# Tuning a nanobody against a heavy-metal-associated domain

How can a binder grip a site where part of the available chemistry is oily and part is polar? On this heavy-metal-associated domain protein from Flavobacteriaceae, the site spans a helix, a strand and neighboring loops. Nonpolar side chains there are rewarding to cover, while polar groups are costly to bury without a hydrogen-bonding partner.

Target sequence, possibly one domain of the full protein: MRTSIIIQNLKCGGCVKTIITKLAELPTISEIEINTKTSTVSFTTTNTDDALEVKAKLKALGYPSIEDANSILTKAKSFVSCASGRMK

Starting nanobody: QVQLVETGGGLVQTGGSLRLSCKASGRTFRLRYMGWFRQAPGKERDFVAKISVPDGSPTYADSVKGRFTISRDNASNMVYLLMNNLKPEDTAVYYCAALVANVDDLNNYKSWTYWGQGTQVTVSS

Here is the predicted structure of the unmutated complex.
Amino acid sequence: MRTSIIIQNLKCGGCVKTIITKLAELPTISEIEINTKTSTVSFTTTNTDDALEVKAKLKALGYPSIEDANSILTKAKSFVSCASGRMK
Amino acid sequence: QVQLVETGGGLVQTGGSLRLSCKASGRTFRLRYMGWFRQAPGKERDFVAKISVPDGSPTYADSVKGRFTISRDNASNMVYLLMNNLKPEDTAVYYCAALVANVDDLNNYKSWTYWGQGTQVTVSS
Repeated sequence: MRTSIIIQNLKCGGCVKTIITKLAELPTISEIEINTKTSTVSFTTTNTDDALEVKAKLKALGYPSIEDANSILTKAKSFVSCASGRMK
Repeated sequence: QVQLVETGGGLVQTGGSLRLSCKASGRTFRLRYMGWFRQAPGKERDFVAKISVPDGSPTYADSVKGRFTISRDNASNMVYLLMNNLKPEDTAVYYCAALVANVDDLNNYKSWTYWGQGTQVTVSS
């Protein structure tokens, strides 16, 4: 099963080595690919639980998926558009 | 998780040939690339050659094209660098390197995860 995650904060080659090192700790993932121009991490897993673990590891390293940022941004926009309590 | 050991370095005259070997051991099942970098005194590690593990496709730095050949023996996890027509500017410590991922800048040594200890190649005039 092939998974691709678009991540945030991917800036440099040192970041790439860090990501590869952490993902290599998971013995059940393979065919790791990192495209810095598209901020995309791709990999092959044997099950969906490992794909979720990769997403969690990337987030913990400071590379949350673009979907997580969209959820946070959507929540912030919804709060602001309520026009009732805007200070958090 | 992957150990790399280089052999085959030494002193050779200009125009000579030398063959470097690198043995990979440990968790080698995910190797995507193996390659060679070199470092002259006071300089950063420069890309020399790499080979794609799944399909054996080689890539070379422009400065060594036509003179160097990278090859791999899948059964033994050995990678070789055959260096022909050696020049004094080829003098460097040569490092075997390995990578368990595909990345978009494979010529940058900072992207590579595993490294050998290096072997000296000296090309005399």

All structures here are computed, and so is every verdict on whether a change strengthens, weakens or maintains binding; nothing is measured. Residues are numbered sequentially along each chain, without an antibody numbering scheme.

At the start, the nanobody's CDR3 loop pairs with the backbone of target Ile32 and Ile34 and rests against target Val16 and Ile20. From CDR1, Arg30 hydrogen-bonds to the backbone of target Ala24, Leu26 and Ile29. Each trial mutates the best design so far and is compared with it.

Trial 1. Asn102→Tyr/Val103→Thr, both in CDR3, scores far below the starting design. Tyr102 keeps asparagine's backbone hydrogen bonds to target Ile32 and Ile34 and its contact with Glu33. Thr103 still lies against target Val16 and adds a hydrogen bond to the Ile34 backbone. These contacts do not explain the drop.

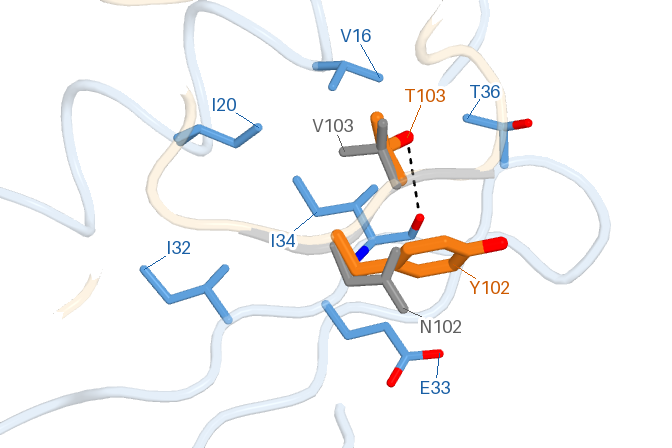
Asn102→Tyr/Val103→Thr near target Val16, Ile32, Glu33 and Ile34, with old side chains gray, new ones orange and target residues blue. In every panel, a dashed line is a polar contact in that particular model; the text goes by what most predictions agree on, which may be fewer bonds.

Trial 2. With Pro54→Ser/Val103→Thr, the design scores below the start. Position 54, in CDR2, has no stable target contact as either residue. Thr103 again bonds to the target's Ile34 backbone, and nanobody Arg32 gains a bond to that of Ile32. Extra hydrogen bonds need not help: a hydroxyl beside nonpolar Val16 may cost more than it returns, though the partner mutation prevents a firm conclusion.

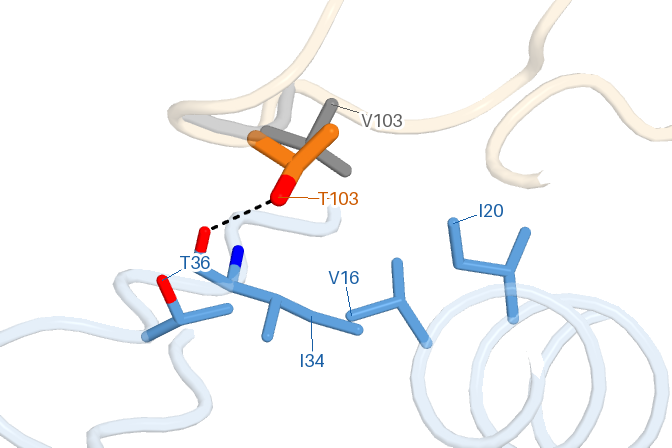
Val103→Thr beside target Val16, Ile20, Ile34 and Thr36.

Trial 3. The CDR3 pair Asp104→Glu/Trp112→Phe scores far below the start, and no reliable binding pose emerges. Asp104 had paired with the target's Ile34 backbone, rested on Asn35 and Thr36, and bonded to both the backbone and side chain of Thr36. Trp112 only grazed target Lys17. Glutamate keeps the charge but reaches one carbon farther, which could upset this close fit.

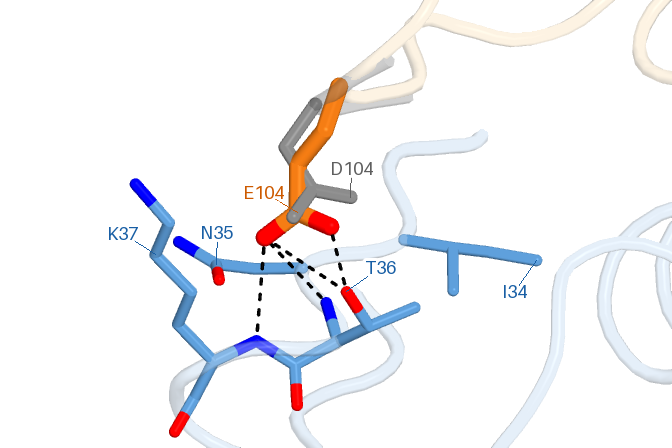
Asp104→Glu next to target Ile34, Asn35, Thr36 and Lys37.

Trial 4. Val100→Trp/Asp104→Thr also scores far below the start. The model cannot place this variant with confidence. Val100, in CDR3, only brushed target Ile20, Ala24 and Ile32, but light contact need not mean room for an indole ring. Threonine meanwhile removes the carboxylate beside target Thr36, so either mutation could be responsible.

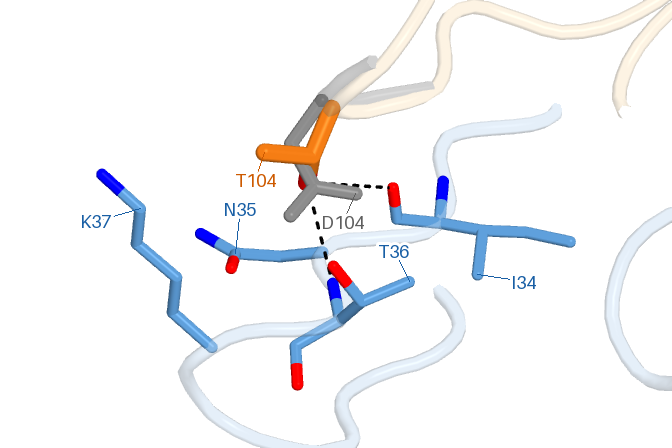
Asp104→Thr with target residues Ile34 through Lys37.

Trial 5. Combining Val103→Phe/Asp104→Gln gives a design that scores far below the start. Phe103 extends valine's contact with target Val16 to Ile20 and Ile34. Gln104 retains the hydrogen bonds to target Thr36 but loses the backbone pairing with Ile34 and the packing against Asn35 and Thr36. Two larger side chains may be pushing the loop off the strand.

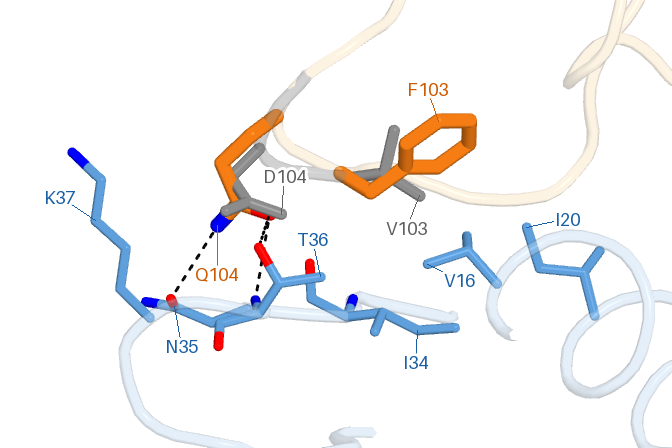
Val103→Phe/Asp104→Gln among target Val16, Ile20, Ile34, Asn35 and Thr36.

Trial 6. Leu99→Ile/Thr113→Val, at opposite ends of CDR3, scores above the start. Leu99 had just reached target Ile20, and Thr113 had skimmed Lys17, Ile20 and Thr21. Both replacements now sit firmly against Ile20, plausibly because branched, nonpolar side chains suit that helix residue. Nanobody Gln1 also gains a bond to the target's Ala24 backbone, while Asn102 loses its packing against target Glu33. Both mutations are carried forward.

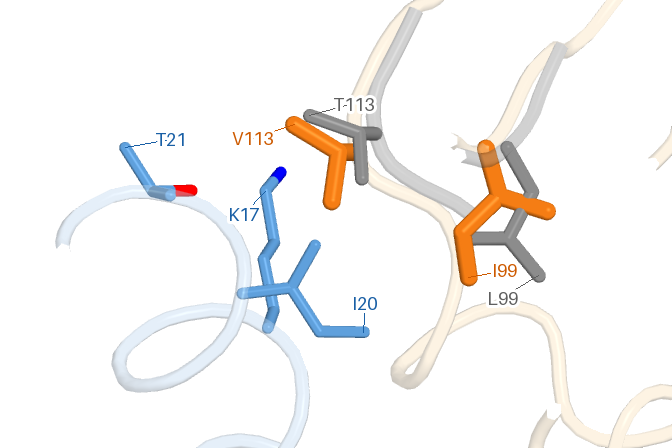
Leu99→Ile/Thr113→Val facing target Lys17, Ile20 and Thr21.

Trial 7. Arg27→His/Ala101→Val scores far below the best design so far. In CDR1, histidine gives up arginine's faint contact with target Pro27. In CDR3, Val101 adds target Ile34 to alanine's partners, Ile20 and Ile32. Nanobody residues 100 and 102 gain packing, but Val103 leaves target Val16 and Gln1 loses its bond. This rearrangement suggests that extra bulk at 101 displaces the loop.

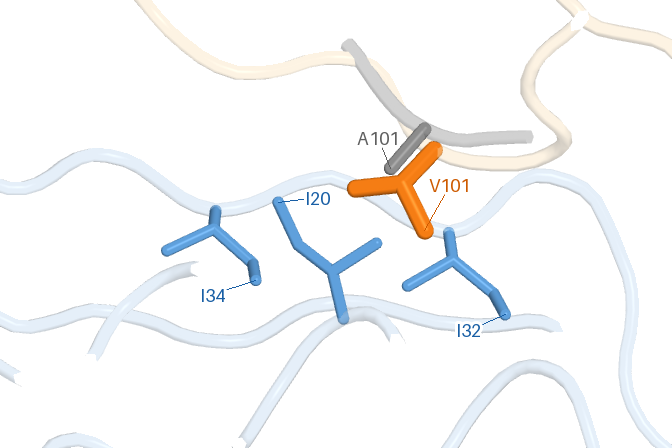
Ala101→Val beside target Ile20, Ile32 and Ile34.

Trial 8. The triple mutation Arg30→Trp/Asp104→Gly/Asn108→Gln scores far below the best design so far and yields no dependable pose. Tryptophan cannot reproduce arginine's fan of hydrogen bonds to the target backbone, and glycine has no side chain to offer target Thr36. Asn108, in CDR3, hardly reached target Gly13. Losing two polar anchors together is a likely cause.

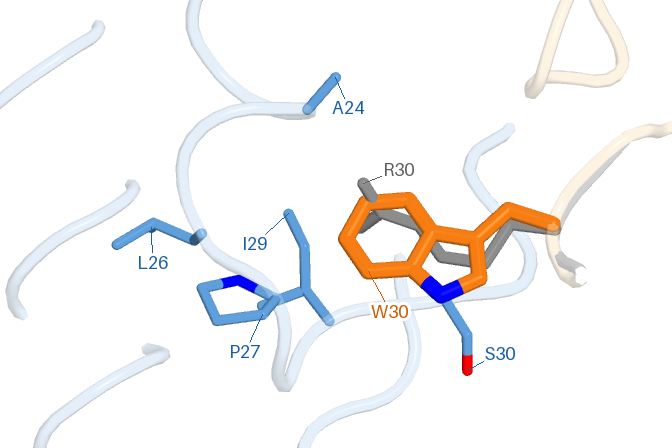
Arg30→Trp overlaid on the earlier design's pose, near target Ala24, Leu26, Ile29 and Ser30.

Trial 9. Val100→Pro/Lys110→Glu scores far below the best design so far. Both original residues made only glancing contacts, Val100 around target Ile20 and CDR3's Lys110 with target Gly13, Gly14 and Lys17. Proline constrains the backbone and glutamate reverses a charge, but with no trustworthy pose, the contacts cannot explain the result.

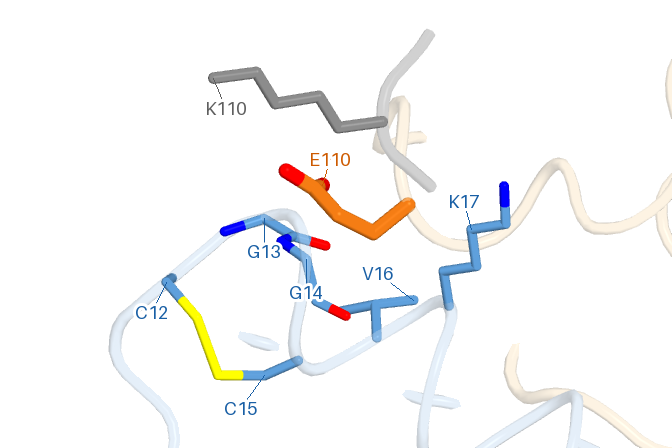
Lys110→Glu overlaid on the earlier design's pose, near target Gly13, Gly14 and Lys17.

Trial 10. After Ile99→Val/Ser111→Phe, the design scores below the best so far. Val99 still meets target Ile20, with one carbon fewer. Ser111, in CDR3, had lightly touched the target helix, whereas Phe111 presses against Gly13, Val16 and Thr36. Nanobody Gln1 loses its hydrogen bond. The ring may be too large, or the shorter valine may cover Ile20 less well.

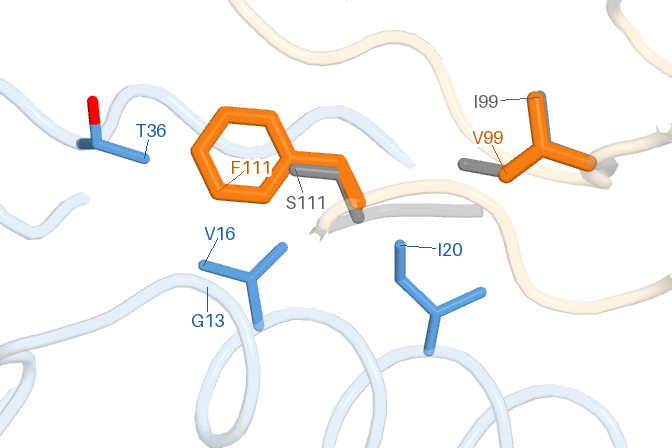
Ile99→Val/Ser111→Phe with target Gly13, Val16, Ile20 and Thr36.

Trial 11. Val103→Ile/Asp104→Asn, two conservative mutations, scores below the best design so far. Ile103 keeps target Val16 and adds Ile34. Asn104 still bonds to target Thr36, yet loses the Ile34 backbone pairing and the packing against Asn35 and Thr36. As in trial 5, a larger residue at 103 and a neutral amide at 104 appear to loosen the fit along the strand.

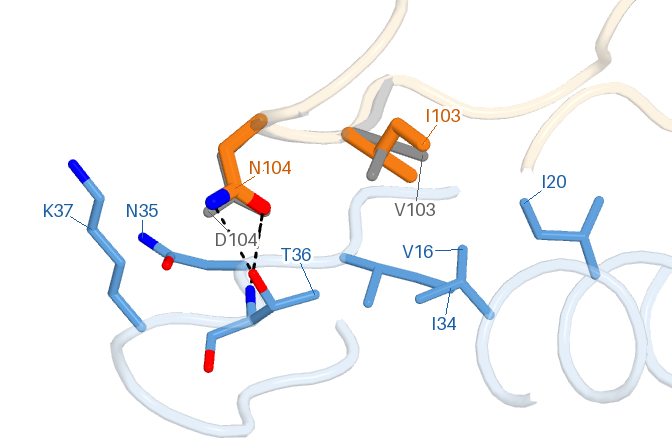
Val103→Ile/Asp104→Asn near target Val16, Ile34, Asn35 and Thr36.

Trial 12. Arg27→Leu/Ser111→Thr scores about level with the best design so far, which stays in place. Leu27 drops the marginal contact with target Pro27, and threonine's added methyl group lets position 111 settle against target Val16. Either both effects are small or they cancel. This tolerance at 27 points tentatively to Ala101→Val as the larger problem in trial 7.

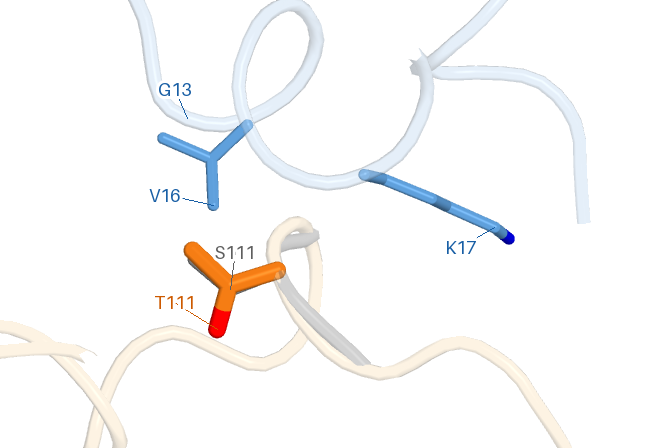
Ser111→Thr near target Gly13, Val16 and Lys17, with the old binder overlaid on the new pose.

Trial 13. Lys110→Glu/Ser111→Val scores above the best design so far. Glancing contacts become firmer: Glu110 lies against target Gly13, and Val111 covers Gly13 and Val16, although nanobody Gln1 loses its bond. Valine plausibly supplies nonpolar surface without phenylalanine's bulk. Glutamate may suit the neighborhood of target Lys17, but no salt bridge appears. Both mutations are kept, including one that was part of trial 9's unsuccessful pair.

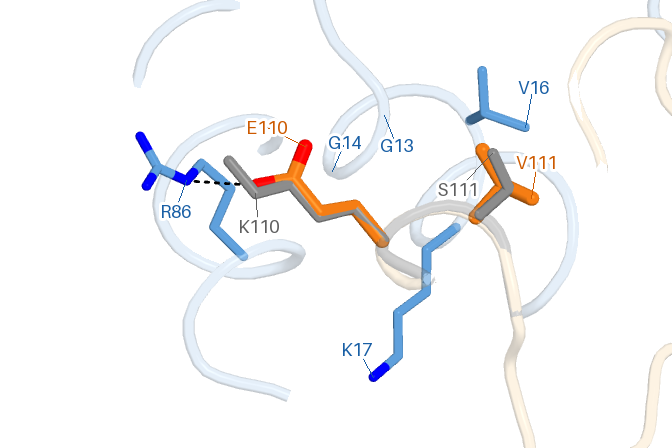
Lys110→Glu/Ser111→Val near target Gly13, Val16, Lys17 and Arg86, with the old binder overlaid on the new pose.

Trial 14. With Pro58→Thr/Val100→Pro/Asn102→Tyr, the design scores above the best so far, and all three are carried forward. Position 58, in CDR2, makes no lasting target contact before or after. Pro100 rests on target Ile20, which valine only brushed, and may stiffen the loop. Tyr102 keeps the backbone pairing, packs against target Glu33 and adds a hydrogen bond to Glu31. Pro100 and Tyr102 each appeared in a poorly scoring design earlier, so their effects seem to depend on the accompanying mutations.

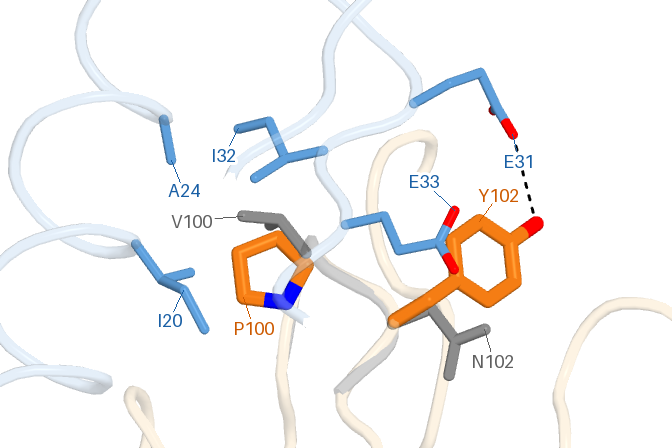
Val100→Pro/Asn102→Tyr beside target Ile20, Glu31, Ile32 and Glu33.

Trial 15. Arg30→Leu/Pro100→His/Glu110→Tyr scores far below the best design so far. No convincing pose is found. Leucine's side chain cannot replace arginine's hydrogen bonds to the backbone of target Leu26 and Ile29, and aromatic rings replace the smaller residues lying against target Ile20 and Gly13. Any of the three could disrupt the fit.

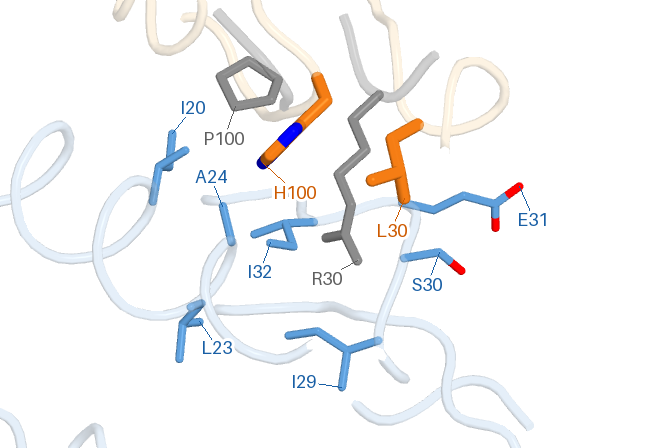
Arg30→Leu/Pro100→His near target Ile20, Ala24, Ile29 and Ile32.

Trial 16. Tyr102→Arg/Asp104→Glu/Val111→Ile scores below the best design so far. Arg102 preserves the backbone pairing but loses the bond to target Glu31, despite its complementary charge. Glu104 gives up the hold on target Asn35 and Thr36 and only grazes Ile34 and Lys37. Ile111 keeps target Val16, but both it and Glu110 leave Gly13. These losses probably outweigh the packing that nanobody Arg30 gains against target Ala24.

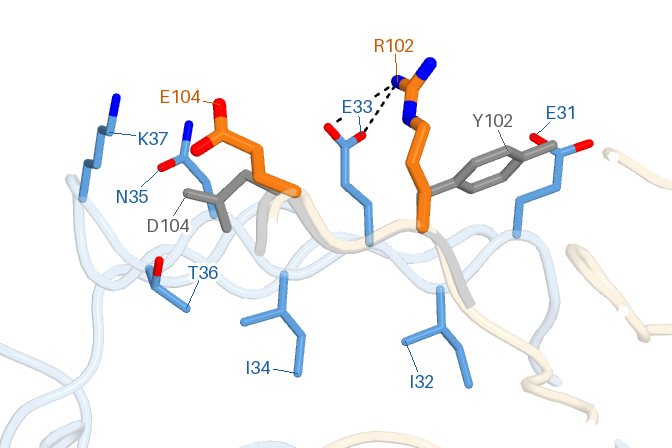
Tyr102→Arg/Asp104→Glu along target residues Glu31 through Lys37.

Trial 17. The pair Arg30→Ser/Val103→Thr scores below the best design so far. Serine, much shorter than arginine, loses the bonds to target Leu26 and Ile29 and finds no stable replacement. Thr103 contacts target Val16 and Ile34 and again bonds to the Ile34 backbone, which apparently does not compensate.

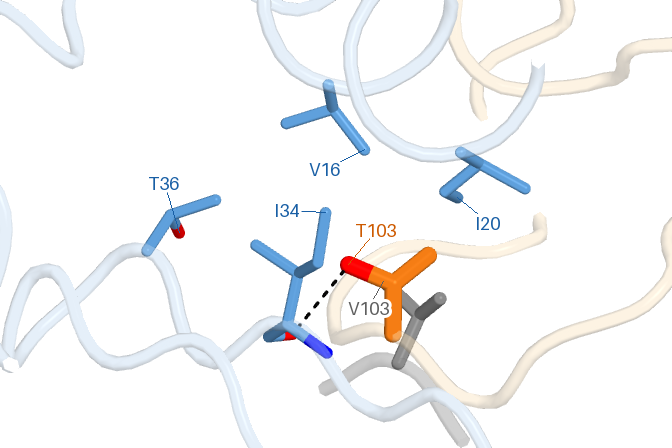
Val103→Thr among target Val16, Ile20, Ile34 and Thr36.

Trial 18. Glu110→Tyr/Val113→Trp scores far below the best design so far, with its placement on the target left uncertain. Glu110 had rested on target Gly13, and Val113 on Ile20 and Thr21. Both positions already lie against the helix, so large rings may have nowhere to go.

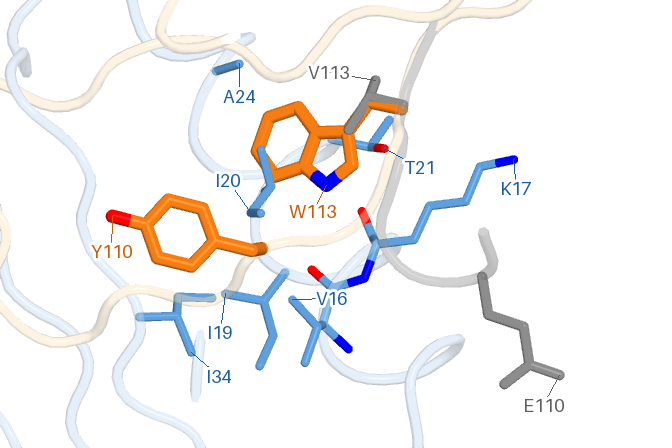
Glu110→Tyr/Val113→Trp overlaid on the earlier design's pose, near target Val16, Lys17, Ile20 and Thr21.

Trial 19. Ile99→Leu/Asn108→Arg scores below the best design so far. Leu99 still contacts target Ile20, and position 108 still only skims target Gly13. The contacts offer no explanation, although a preference for isoleucine's shape would agree with trials 6 and 10.

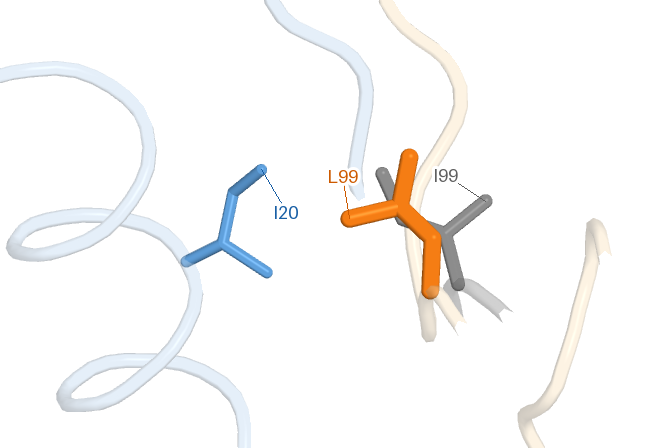
Ile99→Leu beside target Ile20.

The best design overall comes from trial 14 and scores far above the start, with a confidently predicted interface. It carries Pro58→Thr/Leu99→Ile/Val100→Pro/Asn102→Tyr/Lys110→Glu/Ser111→Val/Thr113→Val. These arrived in groups, so none can be credited alone.

Final nanobody: QVQLVETGGGLVQTGGSLRLSCKASGRTFRLRYMGWFRQAPGKERDFVAKISVPDGSTTYADSVKGRFTISRDNASNMVYLLMNNLKPEDTAVYYCAAIPAYVDDLNNYEVWVYWGQGTQVTVSS

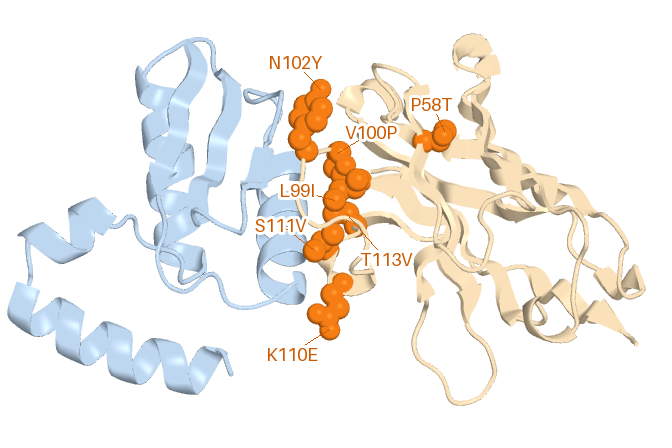
The whole final complex, with the target pale blue, the nanobody pale orange and side chains that differ from the start as orange spheres.

Against the target's helix, the predictions favor compact, mostly nonpolar side chains. Nanobody Ile99, Pro100, Ala101 and Val113 surround target Ile20, Val103 and Val111 cover target Val16, and Glu110 joins Val111 against target Gly13.

Along the strand and loops, they favor well-placed polar groups. Nanobody Tyr102 pairs with the backbone of target Ile32 and Ile34 and bonds to Glu31, which also forms a salt bridge with nanobody Arg32. The short, acidic Asp104 holds target Thr36, while the long Arg30 donates hydrogen bonds to the backbone of target Leu26 and Ile29.

The predictions argue against replacing Arg30, Val103 or Asp104, enlarging Ala101, or putting aromatic rings at nanobody positions 100, 110, 111 and 113. Every design with such a change scores lower, though always with other mutations present. For stronger predicted binding, keep the polar anchors and close the gaps over the helix with modestly sized side chains.